# Fitting a minibinder to an Ecp2 domain protein

The surface this binder covers is largely helical, with aromatic and aliphatic side chains lying among polar and charged ones. It belongs to an Ecp2 effector protein domain-containing protein from Sordariaceae.

Target sequence: MPSPSAILRLASFAILPLAVLGRTVRPYMLPRDANTTSDGLIHPKQLTFSVNCSISDHYGHGNGVLEGFHYLMSRGGMPGNKPGSCGRISCSHDTGIHWCNEDKTKRKELESYQVIARAVMEIFQQKPCWQNFDDDDFMGAGIKGKALVDGEDWSVWVSHEDCSAASV

Starting minibinder, 73 residues: SDLRNTAKMLAAMLSVRPEDRPPASEETRRKAEELLREHLSEDEAEEILEAVEDFGGDELEFFIEQVERWIRQ

The predicted pose of the binder on its target:
Amino acid sequence: MPSPSAILRLASFAILPLAVLGRTVRPYMLPRDANTTSDGLIHPKQLTFSVNCSISDHYGHGNGVLEGFHYLMSRGGMPGNKPGSCGRISCSHDTGIHWCNEDKTKRKELESYQVIARAVMEIFQQKPCWQNFDDDDFMGAGIKGKALVDGEDWSVWVSHEDCSAASV
Amino acid sequence: SDLRNTAKMLAAMLSVRPEDRPPASEETRRKAEELLREHLSEDEAEEILEAVEDFGGDELEFFIEQVERWIRQ
Repeated sequence: MPSPSAILRLASFAILPLAVLGRTVRPYMLPRDANTTSDGLIHPKQLTFSVNCSISDHYGHGNGVLEGFHYLMSRGGMPGNKPGSCGRISCSHDTGIHWCNEDKTKRKELESYQVIARAVMEIFQQKPCWQNFDDDDFMGAGIKGKALVDGEDWSVWVSHEDCSAASV
Repeated sequence: SDLRNTAKMLAAMLSVRPEDRPPASEETRRKAEELLREHLSEDEAEEILEAVEDFGGDELEFFIEQVERWIRQ
């Protein structure tokens, strides 16, 4: 079931440097402190996820999720959202990454952006979340899904997003 | 193939600066090679092995685990 790359089209304001694509260039993922390394990814705290690939949004793209993932791995700080609120934390190649505070009563701060990246990787790991893999170009394959973090009342979703609408 | 694309994506996600990490042991490298050659063509396996050639030991072990999860689906 491979499919041609869906790379294309777009890219009015989302011109990305080639170095961010991660193919031949190694992104910097090690800040000066351990909390900004791959620790949240490789040595995760004990998080479990329930992933739904059948969300109603349109597919995003593999290159966009990869760029968003690397951004989340490099960013320091503690993301926060009001009760019941979602925020878009990355948009690249018409692919958005959002995280939502599912607790309707209390503000939530996550320990790091890396735990969001970990949830993105869980979506990536689900075969049904992908569409039209192409042997020559995984970067153009379609991807979408939502990972609910069990027992912690927050979630992450990846889908199509018009990045030229200029949140960032 | 699906696995080839997944392994390339995993390798891209797990890329870190190798100079900051202990190198992978020969045993871990052999495990990665055996896993990839068992499930991919020779050309595909070589492509992926080249992409992970300079991974640190922790990164390569995690890569192996994620590939195994994908295969088991």

All structures and binding effects here are computed, not measured.

## p.Trp70Tyr

Q: What happens when tyrosine replaces Trp70 in the binder's helix 4?

A: The design scores below the start, which remains the current lead. Tryptophan rests against the target's Gln125, Lys127 and Phe133, while tyrosine keeps only Lys127. The pose shifts, and binder Gln73 loses its hydrogen bond to the Lys127 backbone. The smaller ring probably cannot span this patch.

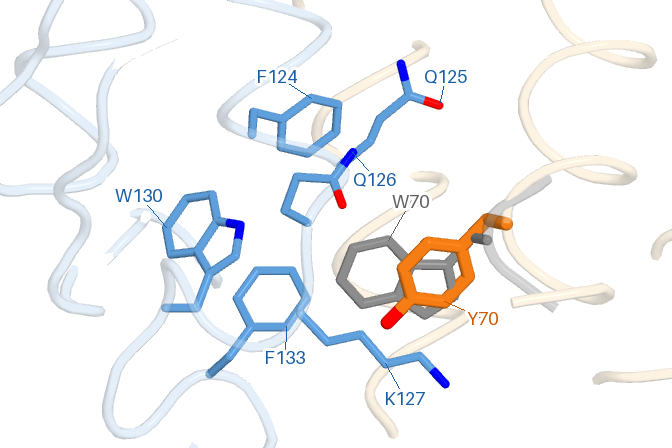
Replacement p.Trp70Tyr near target Gln125, Lys127 and Phe133, with the old side chain gray, the new one orange and target residues blue. Each close-up shows one of several predicted models, with close polar atoms joined by dashes; the description keeps to bonds found in a majority of the models.

## p.Pro18Glu

Q: How does glutamate fare in place of Pro18, in a binder loop?

A: Computed binding goes up, and this design becomes the current lead. Neither residue holds a lasting target contact, but the binder repositions and its Asp58 gains a hydrogen bond to target His43. Proline restricts the backbone, so removing it may help indirectly.

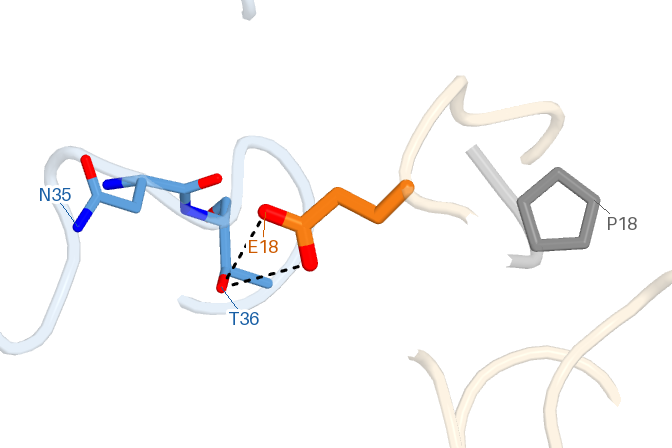
Replacement p.Pro18Glu with target Asn35 and Thr36.

## p.Thr6Phe

Q: What does phenylalanine do in place of Thr6 in the binder's helix 1?

A: The predicted effect is positive, so Phe6 joins Glu18 in the current lead. Threonine touches only target Phe124, whereas the ring also reaches Gln125 and Phe133, probably burying more nonpolar surface. In the adjusted pose, binder Arg69 meets target Gln125, and binder Trp70 gains a backbone hydrogen bond to target Lys127.

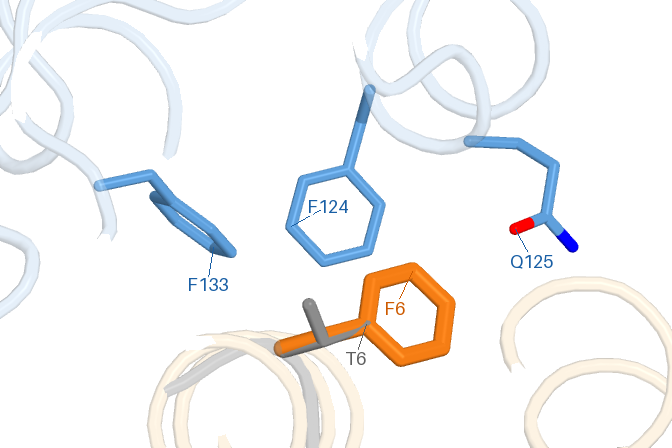
Replacement p.Thr6Phe beside target Phe124, Gln125 and Phe133.

## p.Glu26Ile

Q: Does trading Glu26 for nonpolar isoleucine in the binder's helix 2 matter?

A: The design ranks about level with the current lead and is not kept. Neither side chain has a steady partner on the target.

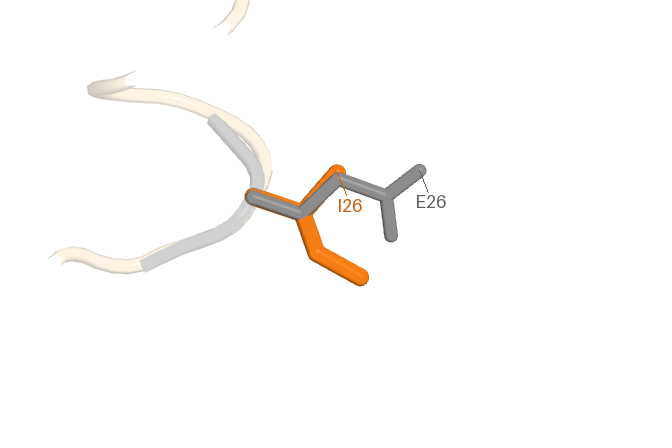
Replacement p.Glu26Ile, with no target residue near enough to draw.

## p.Met9Phe

Q: What if the flexible Met9 in binder helix 1 becomes phenylalanine?

A: Computed binding holds steady, and methionine stays. Both residues nestle against target Gly62, Phe124, Trp130 and Phe138. The ring adds target Met139, and binder Met13 gains a backbone hydrogen bond to target His70, but methionine may already fill this hydrophobic site adequately.

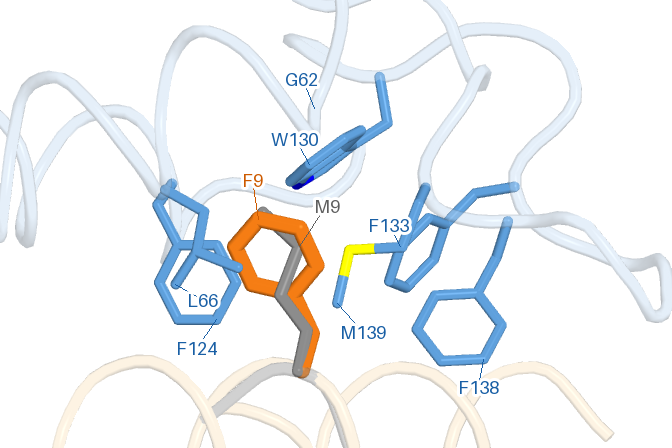
Replacement p.Met9Phe among target Gly62, Phe124, Trp130, Phe138 and Met139.

## p.Phe62Asp

Q: How does charged aspartate compare with Phe62 in binder helix 4?

A: It scores about the same, so Phe62 remains. Phenylalanine lies against target Ile42 and Met121, while aspartate meets Tyr28 instead. As the pose moves, binder Gln73 and the Met13 backbone gain hydrogen bonds to target Gln125 and His70, respectively, and binder Arg69 escapes the like charge of target Arg118. These changes may offset the lost packing.

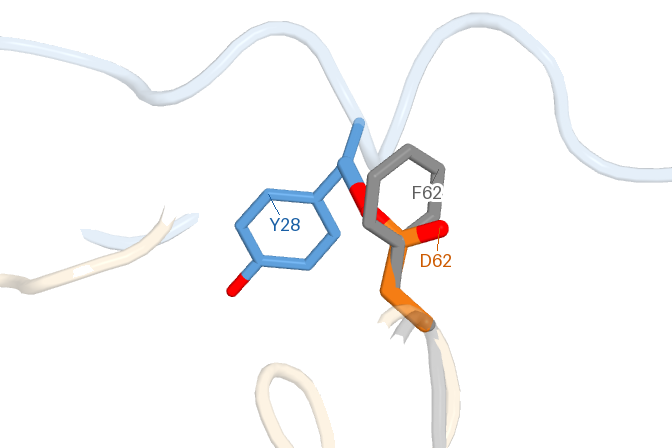
Replacement p.Phe62Asp next to target Tyr28.

## p.Glu46Arg

Q: What comes of reversing the charge at Glu46 in binder helix 3?

A: The predicted effect is neutral, and the current lead stands. Neither glutamate nor arginine engages the target consistently. Binder Gln73 gains a backbone hydrogen bond to target Lys127, without evident benefit.

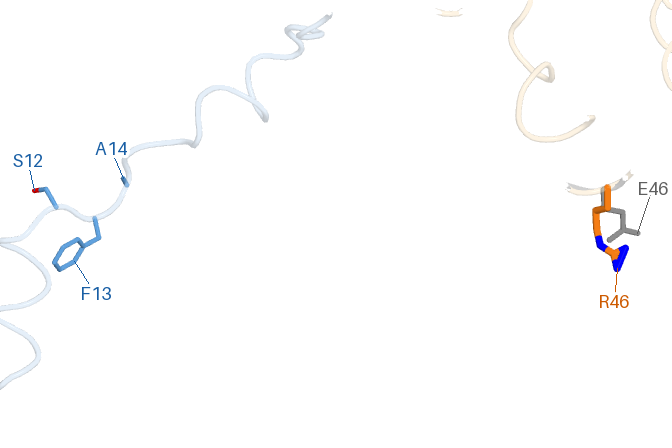
Replacement p.Glu46Arg with target Ser12, Phe13 and Ala14.

## p.Gln66Met

Q: How does methionine fare in place of the polar Gln66 in binder helix 4?

A: The ranking is essentially unchanged, and glutamine is retained. Methionine gives up the side-chain hydrogen bond to target Gln125, keeps the backbone one, and leans on target Met121 and Gln125. Packing plausibly compensates for the polar bond.

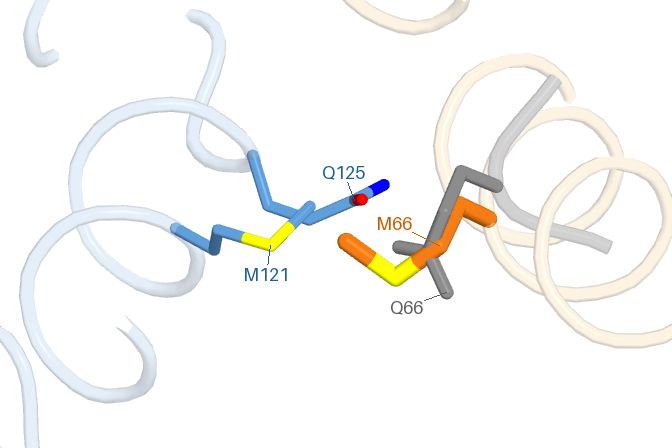
Replacement p.Gln66Met beside target Met121 and Gln125.

## p.Glu46Leu

Q: What does leucine do at Glu46 in binder helix 3?

A: It scores on a par with the current lead and is set aside. Like glutamate and arginine, leucine finds no stable target contact, which probably explains the indifference to charge here.

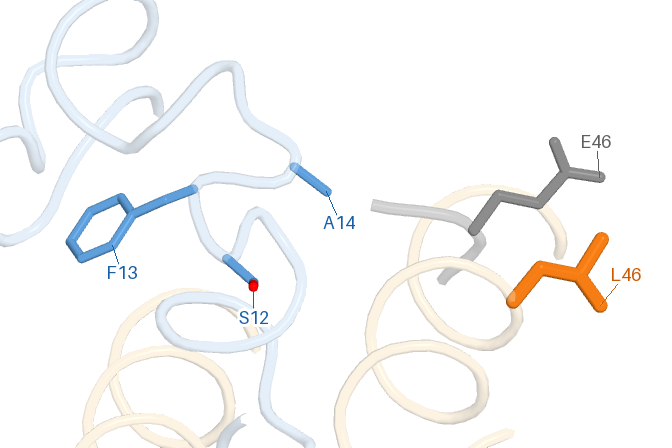
Replacement p.Glu46Leu with target Ser12, Phe13 and Ala14.

## p.Glu50Arg

Q: What if Glu50, also in binder helix 3, becomes positively charged arginine?

A: Computed binding stays much the same, so Glu50 remains. Glutamate grazes target Arg23, and arginine merely brushes target Arg26. A new salt bridge between binder Arg21 and target Asp39 brings no clear advantage.

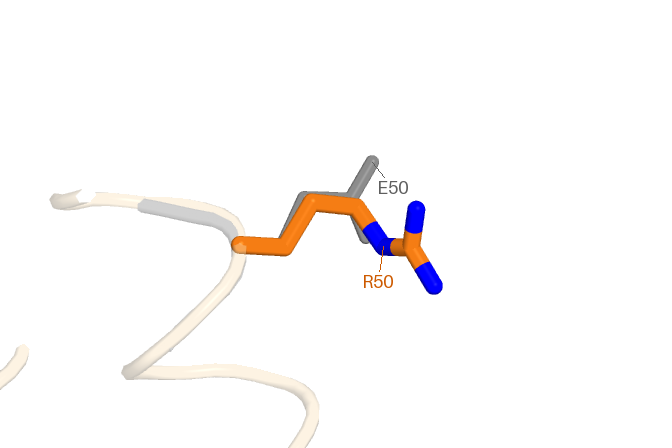
Replacement p.Glu50Arg, with no target residue within drawing range.

## p.Glu18Phe

Q: How does phenylalanine compare with the binder loop's adopted Glu18?

A: The designs rank alike, and glutamate stays. Neither residue settles against the target, though binder Met13 gains a backbone hydrogen bond to target His70. The tie suggests that the earlier gain owes more to losing proline than to adding charge.

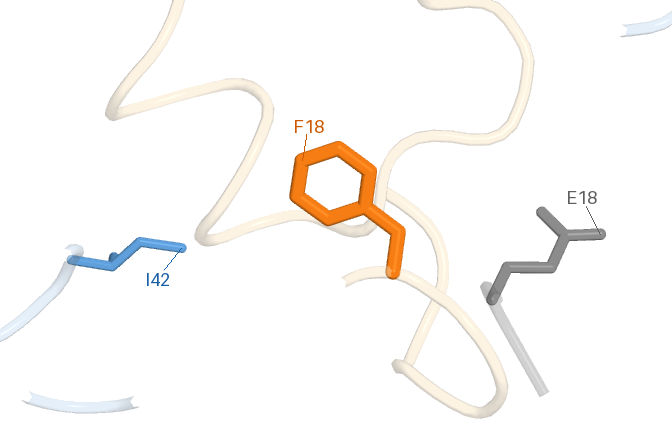
Replacement p.Glu18Phe with target Ile42.

## p.Glu59Asp

Q: What follows from shortening Glu59 to aspartate in binder helix 4?

A: Predicted binding is about equal, leaving the current lead in place. The shorter acid loses its contact with target Ile42, while binder Glu19 forms a salt bridge with target Arg26. The lost contact may be minor, or the bridge may balance it.

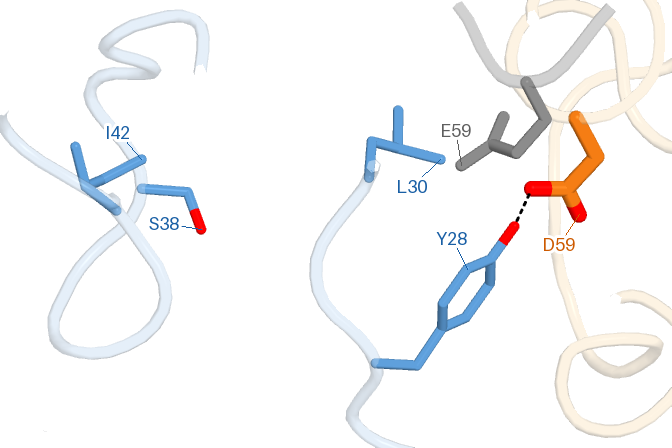
Replacement p.Glu59Asp with target Tyr28, Leu30, Ser38 and Ile42.

## p.Met9Ile

Q: How does branched isoleucine fare at Met9 in binder helix 1?

A: It ranks alongside methionine, which is kept. Isoleucine retains target Phe124 and Trp130 but trades Gly62 and Phe138 for Met139. Binder Asn5 loses hydrogen bonds to the target backbone at Phe133 and Asp135, and binder Phe6 leaves Phe133. In possible compensation, binder Met13, Val16 and Phe62 gain contacts with target His70, Pro27 and Leu30, respectively.

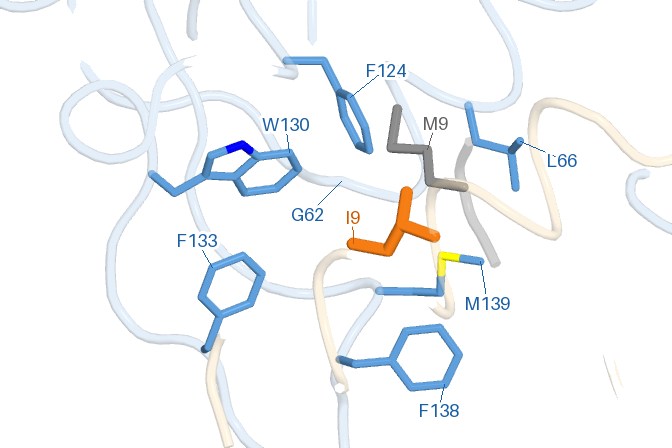
Replacement p.Met9Ile among target Gly62, Phe124, Trp130, Phe138 and Met139.

## p.Arg69Lys

Q: Does lysine behave differently from Arg69 in binder helix 4?

A: The predicted effect is neutral, and arginine stays. Both form a salt bridge with target Glu122, touch Gln125 and sit near the like-charged Arg118, so either seems to serve. Elsewhere, binder Trp70 and Gln73 gain hydrogen bonds to target Gln125, while binder Phe62 leaves target Ile42.

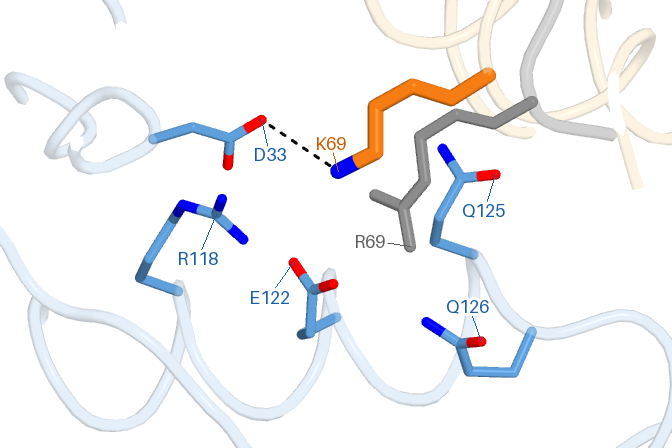
Replacement p.Arg69Lys near target Arg118, Glu122 and Gln125.

## p.Glu50Gln

Q: What happens when uncharged glutamine replaces Glu50 in binder helix 3?

A: The design scores level with the current lead and is not adopted. The glancing contact with target Arg23 fades, and binder Gln73 gains a hydrogen bond to target Gln125. As with arginine, the position appears peripheral.

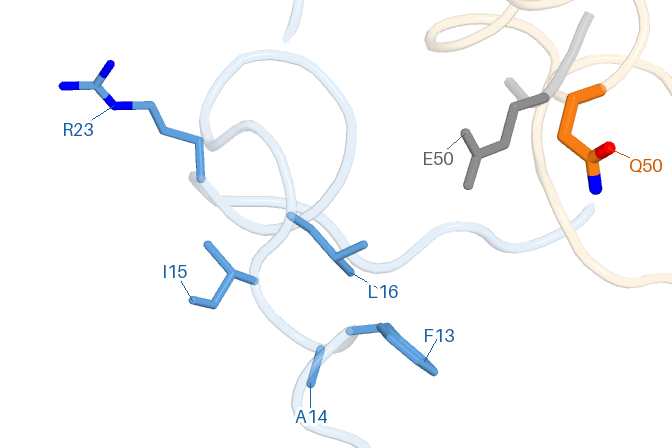
Replacement p.Glu50Gln with target Phe13, Ala14, Ile15, Leu16 and Arg23.

## The design with p.Thr6Phe and p.Pro18Glu

The best design overall carries these two replacements and ranks higher than the start, with a confidently predicted interface.

Final sequence: SDLRNFAKMLAAMLSVREEDRPPASEETRRKAEELLREHLSEDEAEEILEAVEDFGGDELEFFIEQVERWIRQ

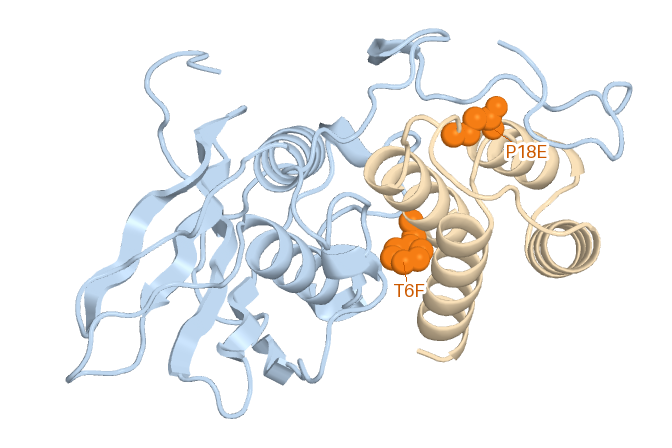
The final complex, with the target pale blue, the binder pale orange and the side chains from p.Thr6Phe and p.Pro18Glu as orange spheres.

## What this target wants

The predictions favor a hydrophobic face on binder helix 1. Phe6 reaches target Phe124, Gln125 and Phe133, while binder Met9, Leu10 and Met13 also gather around Phe124. Position 9 accepts methionine, phenylalanine or isoleucine about equally.

On helix 4, they favor the broad ring of Trp70. Hydrogen bonds from binder Asn5, Gln66 and Gln73 supplement the packing, although methionine also serves at 66. Either arginine or lysine at 69 pairs with target Glu122, and the contacts of binder Glu59 and Phe62 appear exchangeable.

The replacements tried at binder positions 26, 46 and 50 make little difference. Every replacement shifts the pose, so an added contact alone is a poor guide to computed binding. The predictions favor avoiding tyrosine at 70, threonine at 6 and proline at 18, where glutamate or phenylalanine will do.